The target is the ribosomal silencing factor RsfS from Flavobacteriales.

Target sequence: MVREVVNSEILLDNIINSIQEVKADDVCTIDLRNIDNNFCSYFVICNGTSNVHVNSIVGSIQKKISKKLREKPFNTEGESNGEWVLIDYVDIIVHVFQKKMRDYYNLEELWGDASIKKISSKINNEKIKK

Starting nanobody, numbered sequentially along the chain: QVQLVESGGGMVQPGGSLRLSCAASGFLFEFAIMSWVRRAPGKGPEWVSTITGHKGTTDYADSVKGRFTISRDNAKNTLYLQMNSLKPEDTALYYCAKAESPTSGEPAYWGQGTQVTVSS

All structures and binding outcomes described here are computed predictions, not measurements.

## Trial 1: His54 to Phe

His54, in the binder's CDR2, rests against target Trp84, Tyr105, Leu107 and Leu110 and hydrogen-bonds to the Tyr105 backbone. Its mutation to Phe is predicted to be neutral, so the starting nanobody remains the working design. Phe54 reaches target Trp111 but gives up Trp84 and the hydrogen bond, while binder Phe31 loses target Leu107. These changes may roughly cancel.

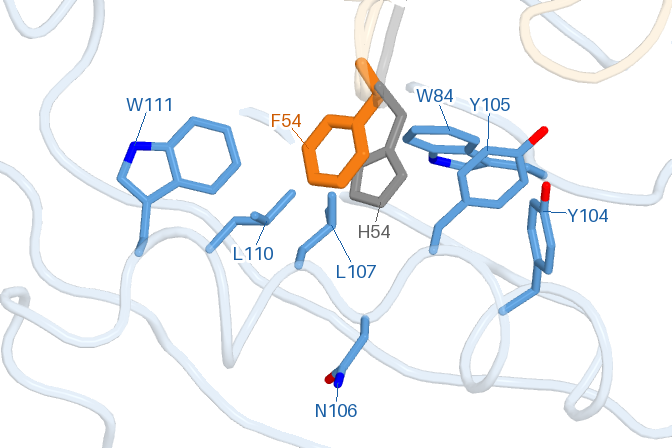
His54 to Phe, with the old side chain in gray, the new one in orange, and target residues including Trp84, Tyr105, Leu107, Leu110 and Trp111 in blue. Only one of the repeated predictions is pictured each time, with dashes for its possible hydrogen bonds; a bond that most other predictions lack is treated as absent in the text.

## Trial 2: Pro102 to Trp

Trp replaces Pro102, a CDR3 residue that lies against target Trp84 and Leu86. The result is a large predicted loss, and Pro102 stays. The variant has no reliably modelled position on the target, possibly because an indole is too bulky for the space that proline fills.

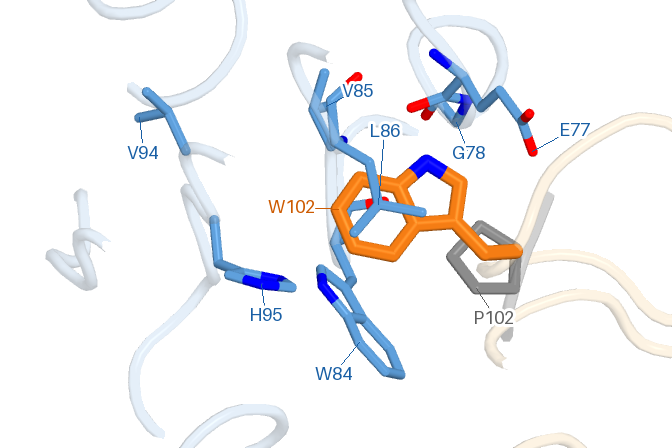
Pro102 to Trp, overlaid on the earlier design's pose, with target residues including Trp84, Leu86 and His95.

## Trial 3: Leu28 to Tyr

In CDR1, Leu28 contacts target Leu86, Asp88 and Ile93, and its backbone hydrogen-bonds to target Glu77. With Tyr here, the binder greatly underperforms the working design in silico and is set aside. Its placement is too uncertain to assign contacts. The long, polar-tipped ring may fit poorly where leucine meets the target's strands.

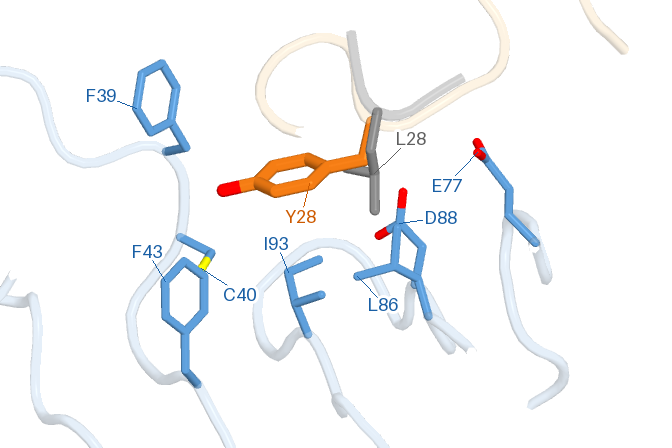
Leu28 to Tyr, with target residues including Glu77, Leu86, Asp88 and Ile93.

## Trial 4: Pro102 to Ala

This trial exchanges binder Pro102, which sits on target Trp84 and Leu86, for Ala. The mutation is predicted to be strongly deleterious and is dropped. No dependable complex emerges. Since both smaller and larger residues fare badly, proline probably supplies a particular shape and a restraint on the loop backbone.

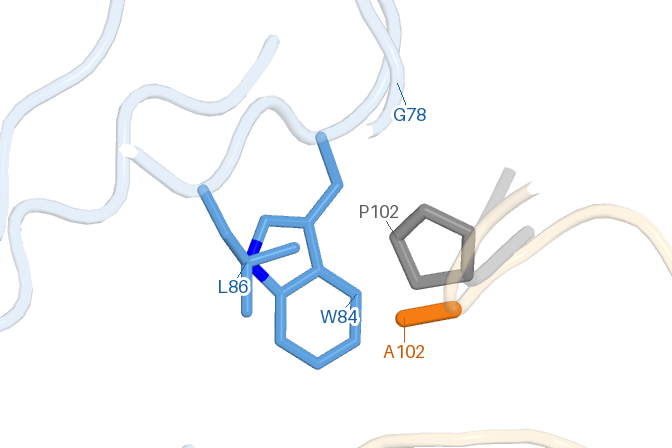
Pro102 to Ala, with target Gly78, Trp84 and Leu86.

## Trial 5: Gly26 to Glu

Gly26 of CDR1 only grazes target Phe74 and Asn75. Changing it to Glu is predicted to be harmless but brings no advantage, so the working design keeps Gly. Glu26 lies against Phe74, binder Glu100 gains a hydrogen bond to target Ser80, and binder His54 loses target Leu110. This peripheral position appears to have room for a side chain without needing one.

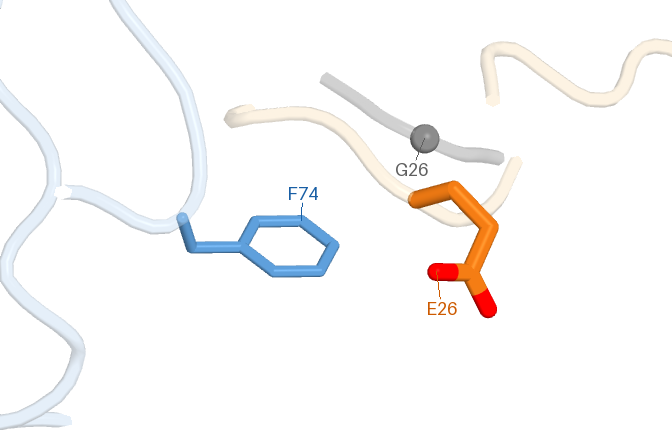
Gly26 to Glu, with target Phe74.

## Trial 6: Lys98 to Asn

Lys98 in CDR3, which forms a salt bridge with target Glu77, becomes Asn. A large predicted loss follows, and Lys98 is retained. The variant cannot be placed with confidence. Asn is shorter and uncharged, so removal of the salt bridge is the likely cause.

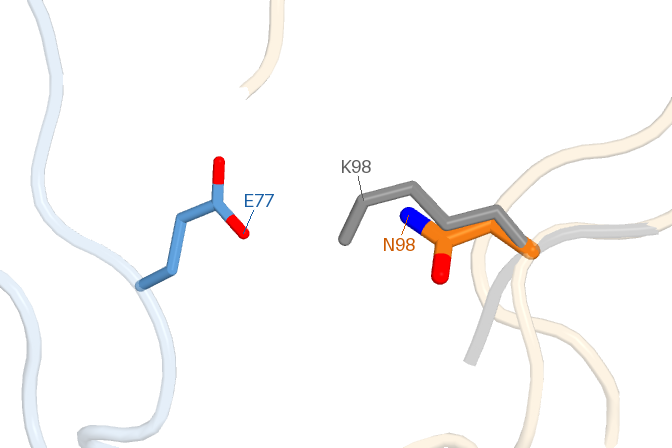
Lys98 to Asn, overlaid on the earlier design's pose, with target Glu77.

## Trial 7: Phe27 to Glu

Glu replaces CDR1 Phe27, which has only marginal contact with target Asn75 and Glu77. This mutation is predicted to be very harmful and is not kept. The modelled arrangement is unreliable, and the sparse original contacts do not explain the loss. Phe27 may support the shape of CDR1, or a carboxylate here may be repelled by Glu77.

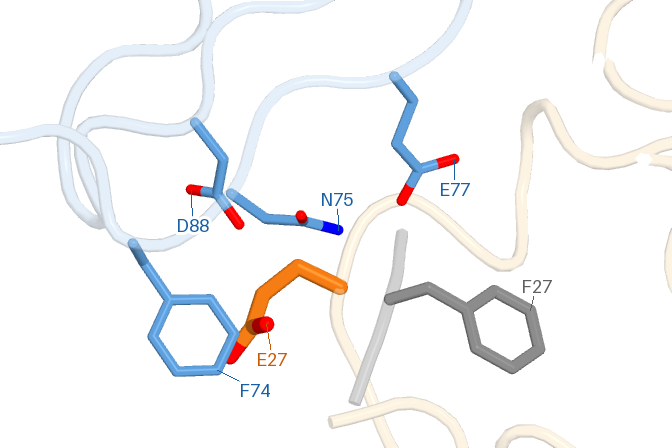
Phe27 to Glu, overlaid on the earlier design's pose, with target Phe74, Asn75, Glu77 and Asp88.

## Trial 8: Ser104 to Asp

Ser104 in CDR3, which just brushes target Asn81, is changed to Asp. The variant outperforms the working design in silico and takes its place. Asp104 still only skims Asn81, but binder Glu100 now rests on target Gly78 and hydrogen-bonds to its backbone and to target Ser80. Binder Phe31 loses target Trp111. The benefit seems indirect, perhaps arising from a CDR3 conformation that brings Glu100 to this target loop.

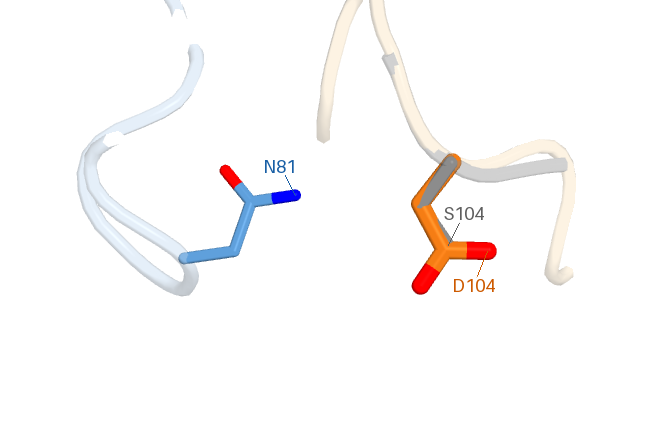
Ser104 to Asp, with target Asn81.

## Trial 9: Leu28 to Pro

Pro takes the place of binder Leu28, which touches target Leu86, Asp88 and Ile93 and makes a backbone hydrogen bond to Glu77. The outcome is a predicted loss, and Leu28 stays. Pro28 holds on to Asp88 and Ile93 but loses Leu86 and the hydrogen bond. Proline's shorter reach and lack of an amide hydrogen plausibly account for both.

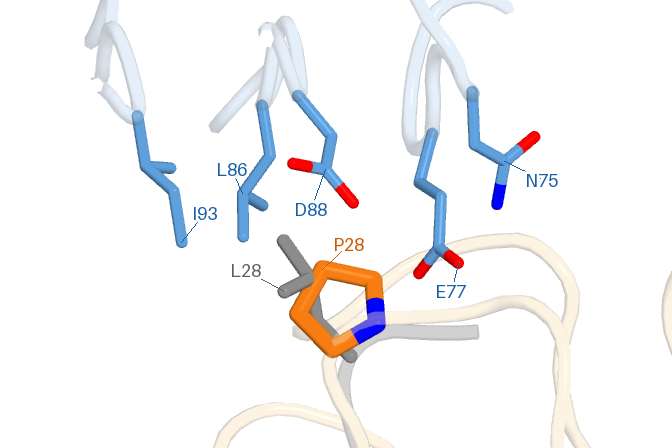
Leu28 to Pro, with target Asn75, Glu77, Leu86, Asp88 and Ile93.

## Trial 10: His54 to Val

Binder His54, set among target Trp84, Tyr105, Leu107 and Leu110 and hydrogen-bonded to the Tyr105 backbone, is mutated to Val. The change is predicted to be beneficial and joins Asp104 in the working design. Val54 keeps those neighbors without the hydrogen bond. Binder Phe31 regains target Trp111, and binder Lys55 now meets Tyr105. Because Phe is neutral here, compact shape probably matters as well as hydrophobicity.

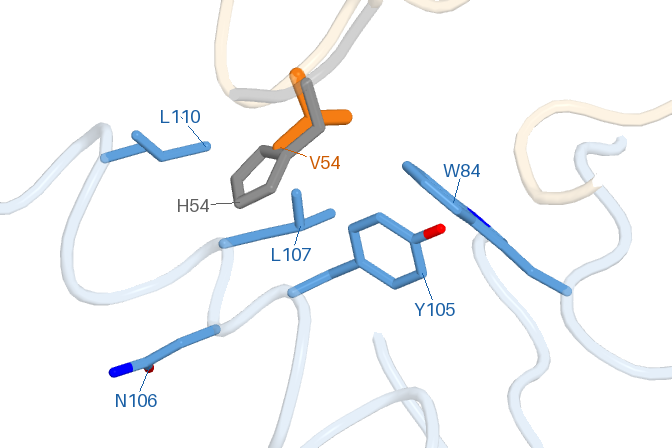
His54 to Val, with target residues including Trp84, Tyr105, Leu107 and Leu110.

## Trial 11: Ser101 to Asp

Ser101 in CDR3 hydrogen-bonds to target Asn81. The Asp variant underperforms in silico and is not carried forward. Asp101 preserves that bond and also packs against Asn81, but hydrogen bonds from binder Thr103 to Asn81 and from the binder's Leu28 backbone to target Glu77 disappear. The larger, charged group may shift the binder enough to outweigh its added contact.

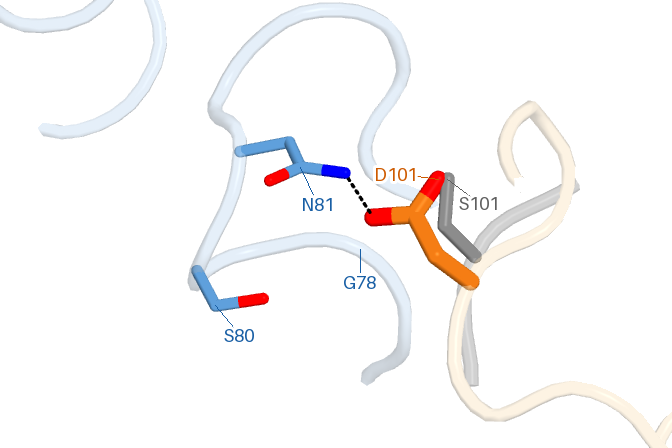
Ser101 to Asp, with target Gly78, Ser80 and Asn81.

## Trial 12: Glu100 to Phe

In the working design, CDR3 Glu100 lies against target Gly78 and hydrogen-bonds to Ser80 and the backbones of Gly78 and Glu79, partly through its own backbone. Mutation to Phe is predicted to be highly deleterious, so Glu100 remains. Phe100 makes only faint contact with Ser80, and binder Leu28 loses its backbone bond to target Glu77. A nonpolar ring probably cannot sustain this polar network.

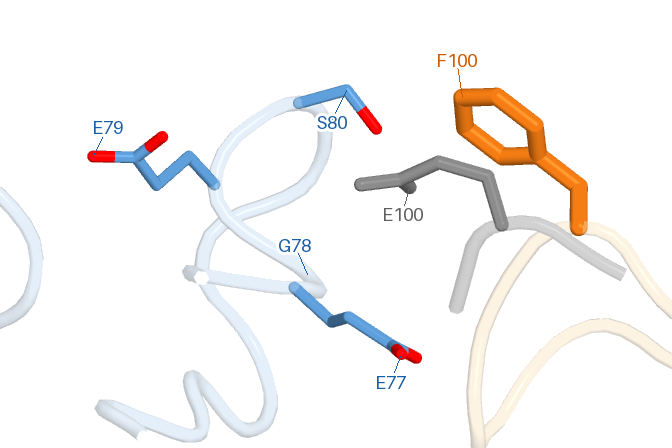
Glu100 to Phe, with target Glu77, Gly78, Glu79 and Ser80.

## Trial 13: Lys55 to Leu

Lys55 of CDR2 lies along target Tyr104 and Tyr105 and hydrogen-bonds to the Tyr104 backbone. Replacing it with Leu gives a predicted gain, and the mutation enters the working design. Leu55 contacts both tyrosines without the hydrogen bond. Their rings may favor a branched nonpolar partner, which is less flexible than lysine and easier to remove from water.

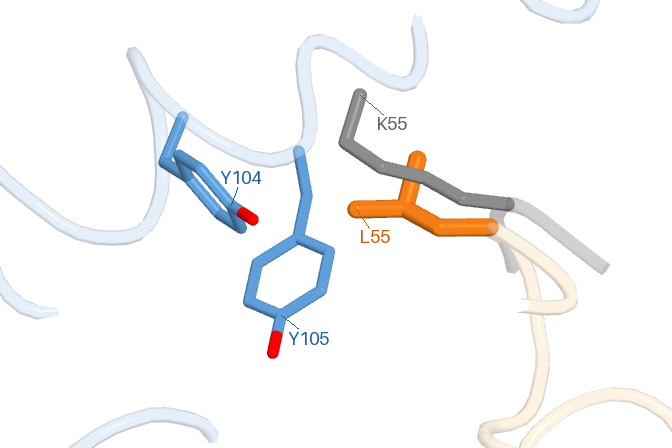
Lys55 to Leu, with target Tyr104 and Tyr105.

## Trial 14: Asp104 to Gly

Binder Asp104, in only glancing contact with target Asn81, becomes Gly. This is predicted to be harmful, and Asp104 is retained. Gly104 has no consistent contact with the target, and binder Glu100 loses its packing and hydrogen bonds with target Gly78. Ser104 also leaves those contacts unformed, which supports the inference that Asp104 helps organize CDR3.

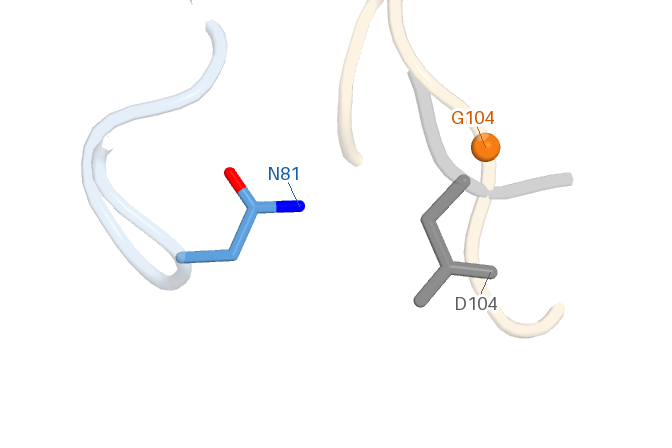
Asp104 to Gly, with target Asn81.

## Trial 15: Pro102 to Gln

Gln is substituted for binder Pro102, the neighbor of target Trp84 and Leu86. The variant underperforms in silico by a wide margin and is discarded. It yields no trustworthy bound structure. As with Trp and Ala, the likely cost is the loss of proline's rigid, close-fitting ring, and a polar amide may also suit this hydrophobic surface poorly.

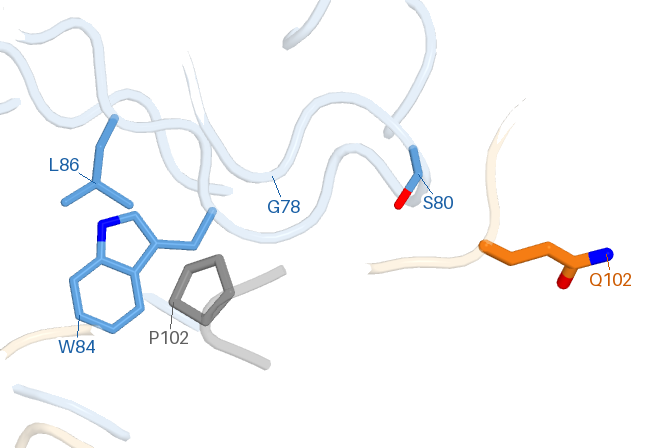
Pro102 to Gln, overlaid on the earlier design's pose, with target Gly78, Ser80, Trp84 and Leu86.

## Final design

The best design combines His54 to Val, Lys55 to Leu and Ser104 to Asp. It far outperforms the starting nanobody in silico, and its interface is predicted with confidence.

Final sequence: QVQLVESGGGMVQPGGSLRLSCAASGFLFEFAIMSWVRRAPGKGPEWVSTITGVLGTTDYADSVKGRFTISRDNAKNTLYLQMNSLKPEDTALYYCAKAESPTDGEPAYWGQGTQVTVSS

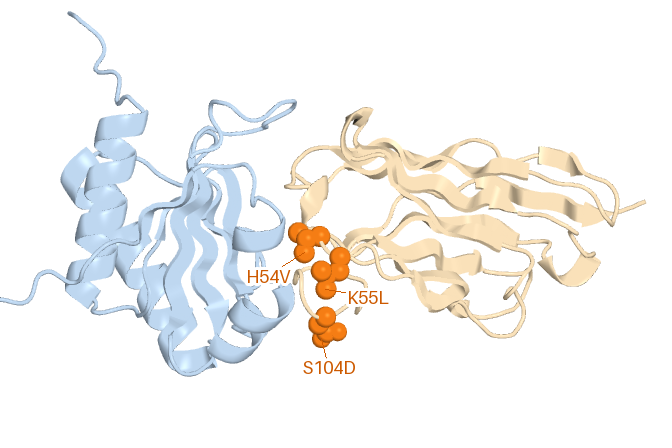
The final complex, with the target in pale blue, the binder in pale orange and the side chains that differ from the start as orange spheres.

## What the predictions favor

The predictions favor closely fitting nonpolar side chains against the target's strands and helices. These are binder Leu28 on target Leu86 and Ile93, Pro102 on Trp84 and Leu86, a compact Val54 among Trp84, Tyr105, Leu107 and Leu110, and Leu55 on Tyr104 and Tyr105. Binder Phe31 also contacts a broad, largely aromatic patch, although no trial varies it.

Along the target's stretch from Glu77 to Glu83, the predictions favor polar partners. Binder Lys98 offers a positive charge to Glu77, Glu100 hydrogen-bonds to Gly78 through Ser80, and a small Ser101 bonds to Asn81, alongside the untested Thr103. Binder Asp104 and Phe27 are preferred despite minimal contact, possibly because they shape their loops.

The changes to avoid, by these predictions, are replacing the binder's Pro102, removing the charge of Lys98, and placing Phe at position 100, Tyr or Pro at 28, Gly at 104, or an acidic residue at 27 or 101.